# A minibinder against a bacterial ADP-ribosylating transferase

The surface that this minibinder covered on a bacterial ADP-ribosylating transferase had two parts: a largely hydrophobic patch built mainly from helices, and a stretch of loops mixing nonpolar and charged side chains. All structures and binding effects described here were computed, not measured.

Target sequence: MSVLDTGPFFHGTKADLRIGDLLTAGFRSNYRDDVVMNHIYFTALPKGAGLAAEMAKGDGRPRVYIVEPTGEFENDPNVTDKKFPGNPTRSYRSTSPLKIVGELDRWEPYDPEFIQQLRARVETGMGEIIN

Starting binder, 69 residues: MDLVDYLKPYLSETQLKNFKKAIKEFKKSKSPDEKYNALQVIFIIQDDAIEKNGLDKKKVHNLLLEVIQ

Predicted structure:
Amino acid sequence: MSVLDTGPFFHGTKADLRIGDLLTAGFRSNYRDDVVMNHIYFTALPKGAGLAAEMAKGDGRPRVYIVEPTGEFENDPNVTDKKFPGNPTRSYRSTSPLKIVGELDRWEPYDPEFIQQLRARVETGMGEIIN
Amino acid sequence: MDLVDYLKPYLSETQLKNFKKAIKEFKKSKSPDEKYNALQVIFIIQDDAIEKNGLDKKKVHNLLLEVIQ
């Protein structure tokens, strides 16, 4: 697996995490042979993590953590390779947890009204409520 | 003047190609996840252009909302 970046890496969220915490995907224990593991996502670009933090669901404030992958990781196929050549967002995913190693205090938040309008556009295909 | 016309002088050929594709993908998709993935690409490219060229962030954001309504 080819990896373009060696760090530092960032993860945007509204969760209140502490240095040393392990951030896991919506991982399910393998009770039977048909359980599928999800991925945890991260980026080498603080601005990408800032957008993720702003767009995350929940009531907490947006946060950008500095993270270290604890295992192998790969390009995020949703925003890289054939879909967007060159991995323009420098986005990655892993099935292994991310370790929280710090938090960015200085990153540029977006206007809350602007984020609200973006969220409405994203969450609806259906967000254009008709009748 | 639309967003693509406004930003075009500030983008590389690769950035412009990806930017146009991301806008098209956003408008075409009916999936929130796919729309969000397109937005990631849009924002990285437009925020880079804003920062490097001292562009009016509010104007760019307003143009974006018009394009992706």
């Amino acid at each position: 697996m080819s990896v373009l970046d060696t760090g530092p890496f960032f993860h945007g969220t509204k969760a209140d995490l502490r240095i040393g915490d392990l951030l896991t995907a919506g991982f399910r224990s393998n009770y039977r042979d048909d359980v599928v593991m999800n991925h945890i996502y991260f980026t080498a670009l603080p601005k990408g993590a800032g957008l993720a933090a702003e767009m995350a669901k929940g009531d907490g404030r947006p946060r950008v953590y500095i993270v270290e992958p604890t295992g192998e990781f790969e390009n995020d196929p949703n925003v890289t390779d054939k879909k967007f050549p060159g991995n323009p967002t420098r986005s990655y995913r892993s099935t292994s947890p991310l370790k929280i190693v710090g938090e960015l205090d200085r990153w540029e938040p977006y206007d809350p009204e602007f984020i609200q309008q973006l969220r409405a556009r994203v969450e609806t295909g259906m967000g254009e409520i008709i009748n | 003047m639309d967003l693509v016309d406004y930003l075009k002088p500030y983008l590389s050929e690769t950035q412009l190609k990806n930017f146009k594709k991301a806008i098209k993908e956003f408008k075409k998709s009916k999936s929130p996840d796919e729309k969000y993935n397109a937005l990631q690409v849009i924002f990285i490219i437009q925020d880079d252009a804003i920062e490097k060229n001292g562009l009016d962030k509010k104007k760019v954001h307003n143009l974006l909302l018009e394009v992706i309504q």

The binder's third helix spanned both parts, touching target L51, F114 and L118 in the helices and L45, V79 and T89 in the loops. Its second helix met target F84 and V122, and its fourth lay against Y110 and F114. This design was the first running best.

## K30S and L64K

Binder K30, in a loop, had no lasting target contact, while L64 in the fourth helix grazed target F114 and L118. Judged against the running best, the variant's predicted hold was far looser. No reliable bound arrangement emerged, so contacts could not explain the loss. A charge near hydrophobic side chains may have been costly, but neither replacement was tested alone.

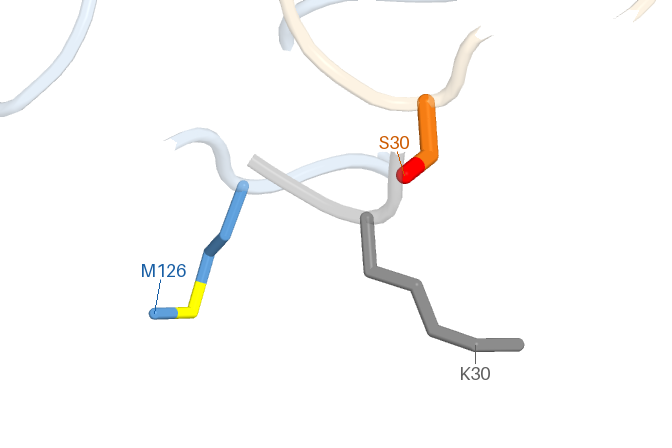
K30S near target M126, with the old side chain gray, the new one orange and the target's residues blue. In every panel, a dashed line is a polar contact in that particular model; the text counts only contacts that most of the models share.

## F26L and I68Y

Binder F26 in the second helix rested on target R121 and V122, and I68 in the fourth brushed L118 and R121. In a word, the prediction was worse. L26 made no consistent contact, although Y68 reached target R121 and G127. The loss of the phenyl ring may have outweighed that gain, and the pair was dropped.

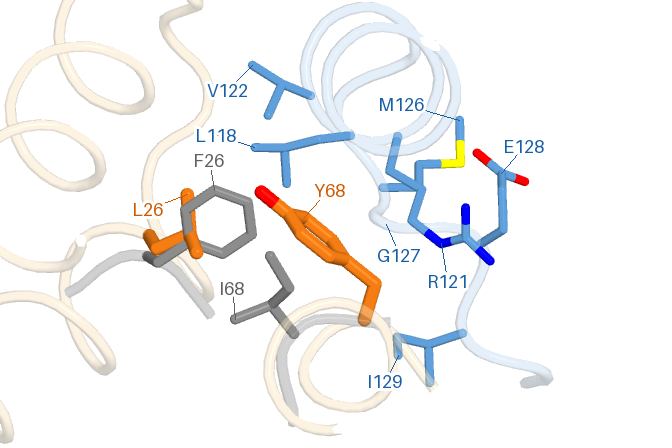
F26L and I68Y with target L118, R121, V122 and G127.

## K21Q and K57T

Binder K21 in the second helix lay on target F84 and hydrogen-bonded to the K83 backbone. K57 in the fourth formed a salt bridge with target E108. So edited, the binder was expected to bind about as strongly. Q21 kept the F84 contact, but both polar links disappeared, suggesting that they mattered little or that new contacts with target S29 and Y31 compensated.

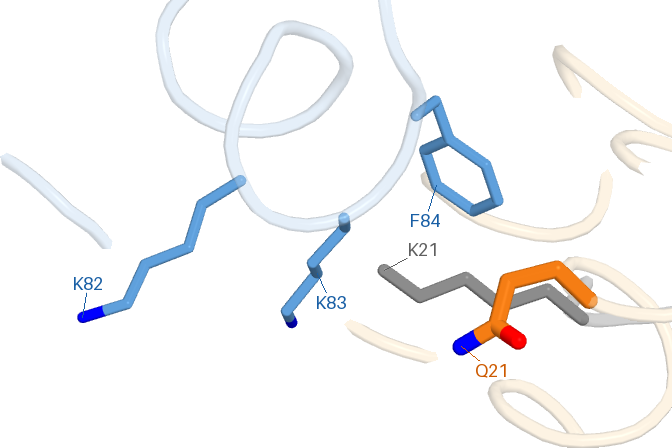
K21Q beside target K82, K83 and F84.

## H61N

Binder H61 in the fourth helix sat against target Y110 and F114. The variant was modelled to bind about as well as the running best. Asparagine retained only the F114 contact, so a ring seemed dispensable here.

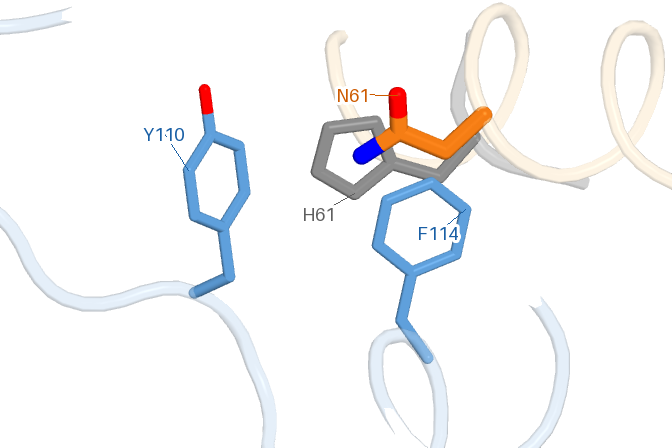
H61N beside target Y110 and F114.

## K35L and L39V

In the binder's third helix, K35 touched target V122 and L39 touched L118. Predicted affinity was lowered. L35 met target L118 and R121, and V39 met L51, F114 and L118, but binder F26, V41 and F43 each lost a contact. Valine, shorter and less suited to helices than leucine, may have unsettled the packing, though its effect was not isolated.

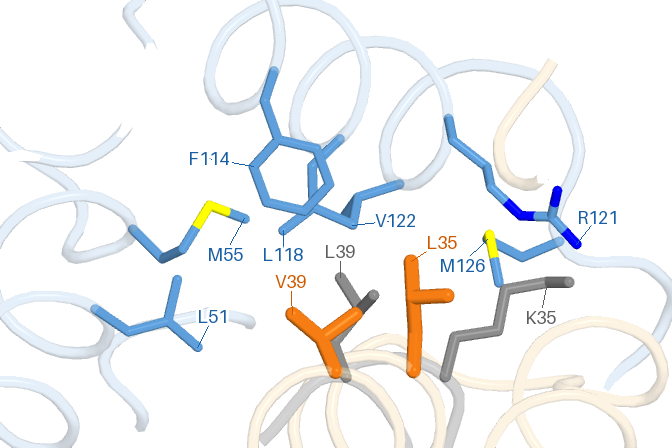
K35L and L39V among target L51, F114, L118, R121 and V122.

## K57H

This replacement removed the binder lysine that paired with target E108. The complex was predicted to form about as readily. H57 found no stable partner, again suggesting that the salt bridge contributed little, as is common for ion pairs exposed to water.

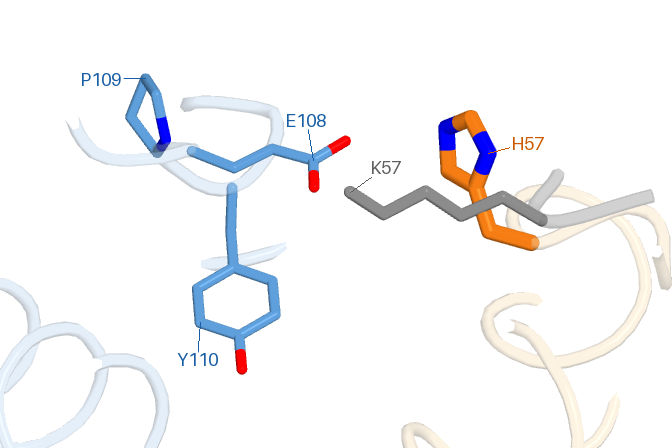
K57H near target E108, P109 and Y110.

## P32I and L39W

Binder P32, early in the third helix, skimmed target V122, and L39 leaned on L118. The computed grip was far weaker than that of the running best. The binder could not be placed with confidence, leaving no contacts to interpret. Tryptophan may have been too bulky for the helical patch, but isoleucine could also have contributed.

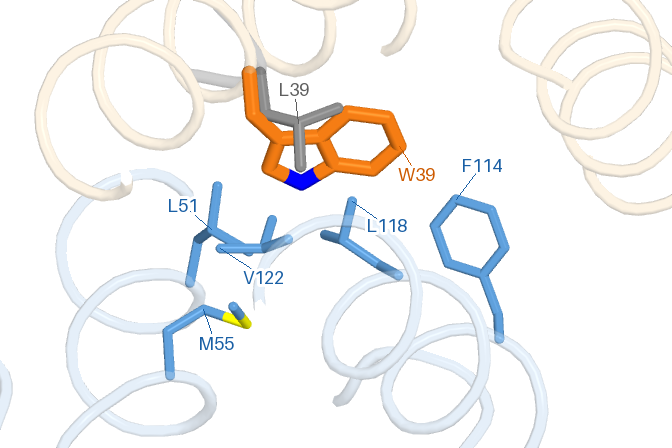
L39W among target L51, M55, F114, L118 and V122.

## P32Y

Tyrosine replaced the binder proline that lightly touched target V122. The predicted effect was essentially neutral. Y32 settled against V122 and hydrogen-bonded to the target M55 backbone, but these added contacts brought no evident benefit.

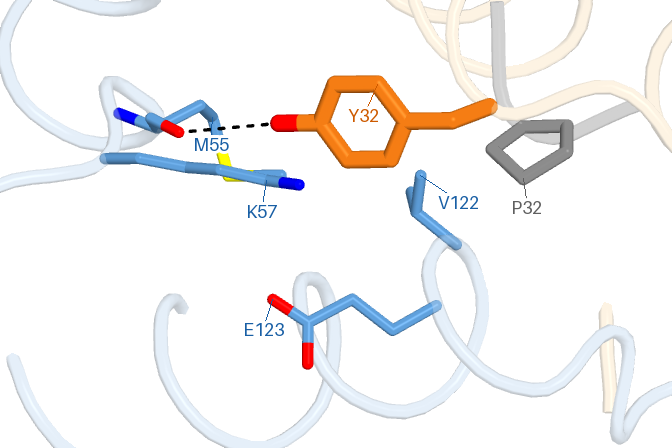
P32Y with target M55, K57, V122 and E123.

## I44Y and Q69D

Binder I44 in the third helix contacted target L45 and T89, while the terminal Q69 only just reached R121. With both replacements, the binder was expected to bind about as strongly. Y44 added target P88 to its contacts, and D69 formed a salt bridge with R121. The replacements could have been individually neutral or could have offset each other. The starting design remained the running best.

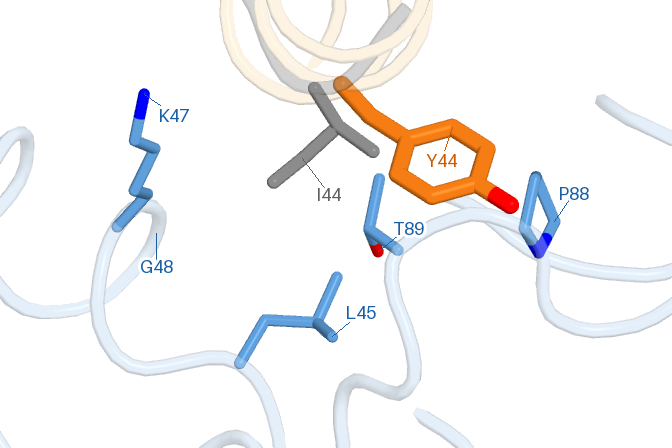
I44Y beside target L45, P88 and T89.

## Q40R

Binder Q40, midway along the third helix, made only glancing contact with target L51, V79, T89 and S91. The variant was predicted to bind more strongly than the running best. R40 formed a salt bridge with target D76, hydrogen-bonded to S91 and lay along V79. Arginine probably supplied the reach and positive charge that glutamine lacked. Q40R was carried forward.

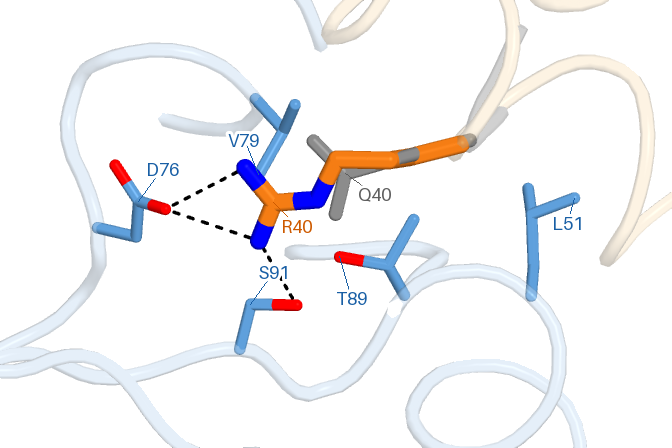
Q40R with target D76, V79, T89 and S91.

## P32S

In the new running best, binder P32 rested on target V122. Serine neither raised nor lowered the computed affinity appreciably. It kept that contact and hydrogen-bonded to the V122 backbone, while binder D33 paired with target R32. These polar gains may only have repaid the cost of shedding water. The replacement was not adopted at this step.

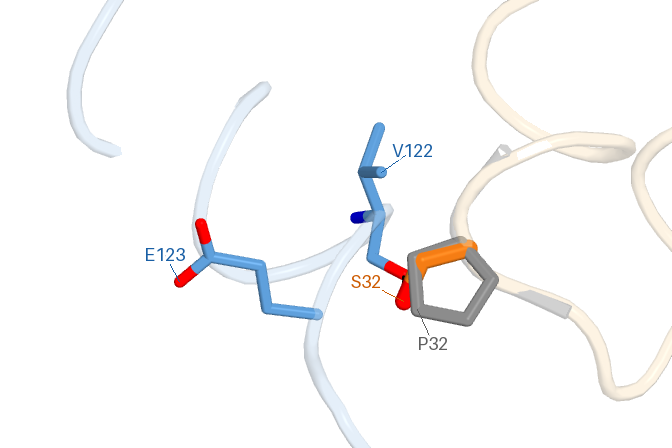
P32S beside target V122 and E123.

## K35M and L39V

Binder K35 contacted target V122, and L39 now touched both L118 and V122. The edited complex was predicted to form less readily. M35 shifted to target R121 and G125, V39 kept only L118, and binder F26 also lost V122. Both variants containing L39V had fared worse, which implicated valine without proving it responsible.

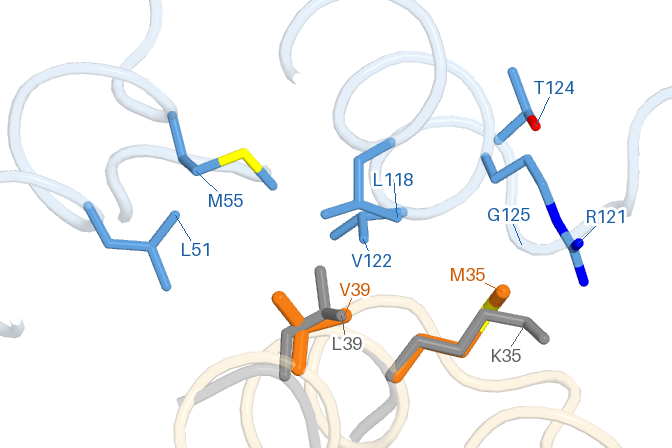
K35M and L39V with target L118, R121, V122 and G125.

## F43M and D47S

In the third helix, binder F43 nestled among target L51, Y110, F114 and L118. Binder D47 touched target K47 and hydrogen-bonded to Y110. Against the running best, the modelled hold was far firmer.

M43 kept all the ring's partners except L118, and S47 lost the hydrogen bond. Elsewhere, binder N18 gained a hydrogen bond to the target P85 backbone, and K35 reached G125. Flexible methionine may have let the helix seat more comfortably, though this variant alone could not assign credit. Both replacements were carried forward.

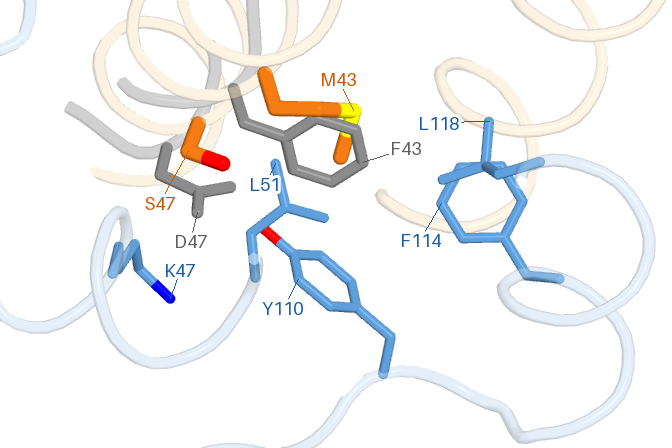
F43M and D47S among target K47, L51, Y110, F114 and L118.

## P32S and S47D

Binder P32 lay against target V122, and binder S47 against target K47. The prediction, in a word, was better. S32 hydrogen-bonded to the V122 backbone, and the restored aspartate regained its bond to target Y110.

Because P32S had been neutral earlier, an acid beside the target lysine was the likelier source of the gain, although the background had changed. This variant also differed from the earlier P32S variant only by F43M, pointing to methionine as the source of the preceding large improvement. It became the running best.

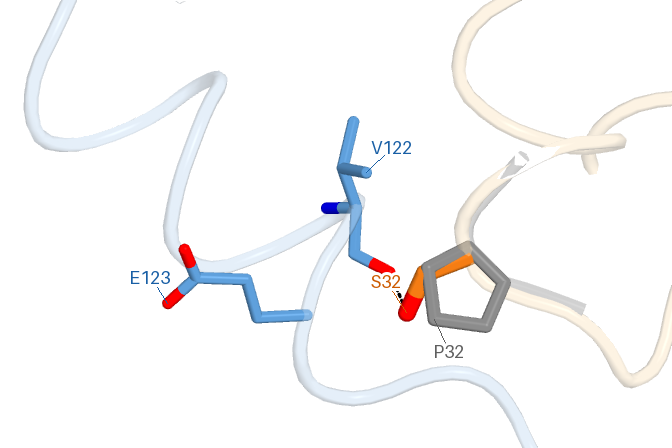
P32S near target V122 and E123.

## I44Y

Binder I44, now replaced alone, had contacted target L45, K47 and T89. The edited binder was expected to bind far less strongly. Y44 touched target L45, P88 and T89, as it had in the neutral pairing with Q69D, so its contacts did not explain the difference. D69 may have masked a penalty then, or the remodelled interface may have left less room for a ring. Isoleucine stayed.

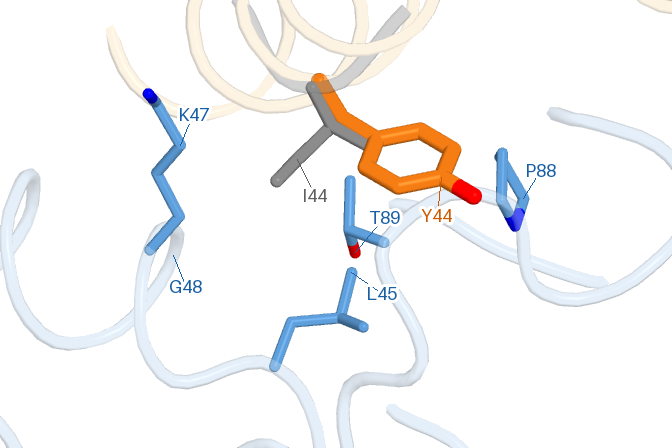
I44Y with target L45, K47, P88 and T89.

## A22R and N37T

Binder A22 in the second helix sat on target F84, and N37 in the third touched N78 and V79. The variant was computed to bind less strongly than the running best. R22 left F84 and hydrogen-bonded to the N78 backbone, while T37 kept only N78. Binder N18 and K21 lost their bonds to the target backbone, and V41 lost F84. The long arginine may have disturbed the fit against this loop, though threonine could have shared the blame. Neither was kept.

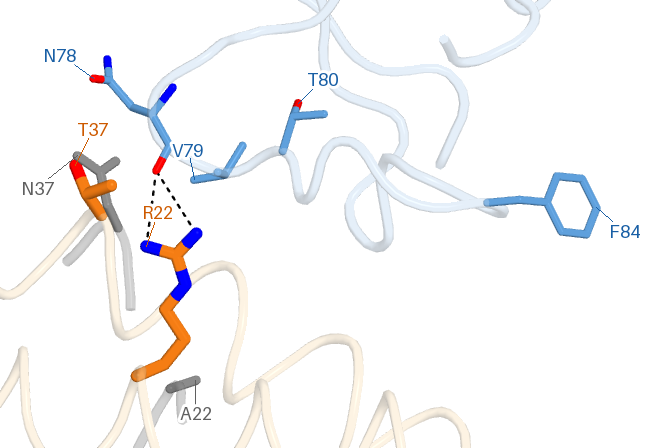
A22R and N37T beside target N78, V79, T80 and F84.

## The final design: P32S, Q40R and F43M

The best design overall carried these three replacements. It had a confidently modelled interface and was predicted to bind far better than the start.

Final sequence: MDLVDYLKPYLSETQLKNFKKAIKEFKKSKSSDEKYNALRVIMIIQDDAIEKNGLDKKKVHNLLLEVIQ

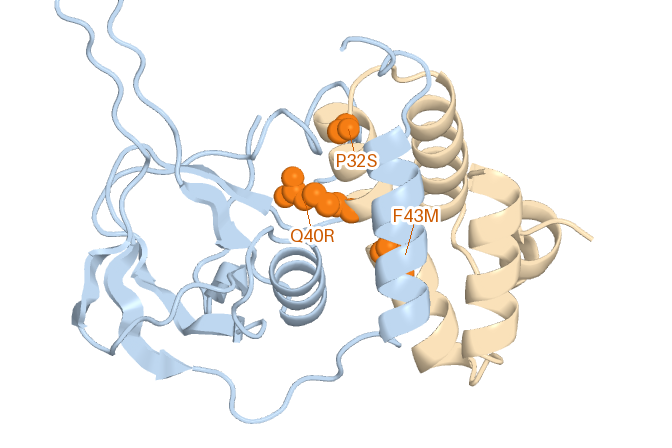
The whole final complex, with the target pale blue, the binder pale orange and the side chains changed by P32S, Q40R and F43M as orange spheres.

## What this target wants from a binder

The predictions favored an interface carried by the binder's third helix. Position 40 suited a long cation reaching target D76 and S91, and position 43 a flexible hydrophobic side chain against L51, Y110 and F114. Leucine at 39 and isoleucine at 44 supplied aliphatic packing, and an acid at 47 probably helped beside target K47 and Y110. On the flanks, the best design kept a small A22 against target F84 and an aromatic F26 against R121 and V122.

Binder positions 21, 32, 57 and 61 tolerated some change, and extra polar contacts did not reliably help. The predictions disfavored tyrosine at 44 in the final interface. With less certainty, because these replacements came in pairs, they also argued against shrinking or enlarging L39, shortening F26, placing lysine at 64 and crowding the target's F84 loop.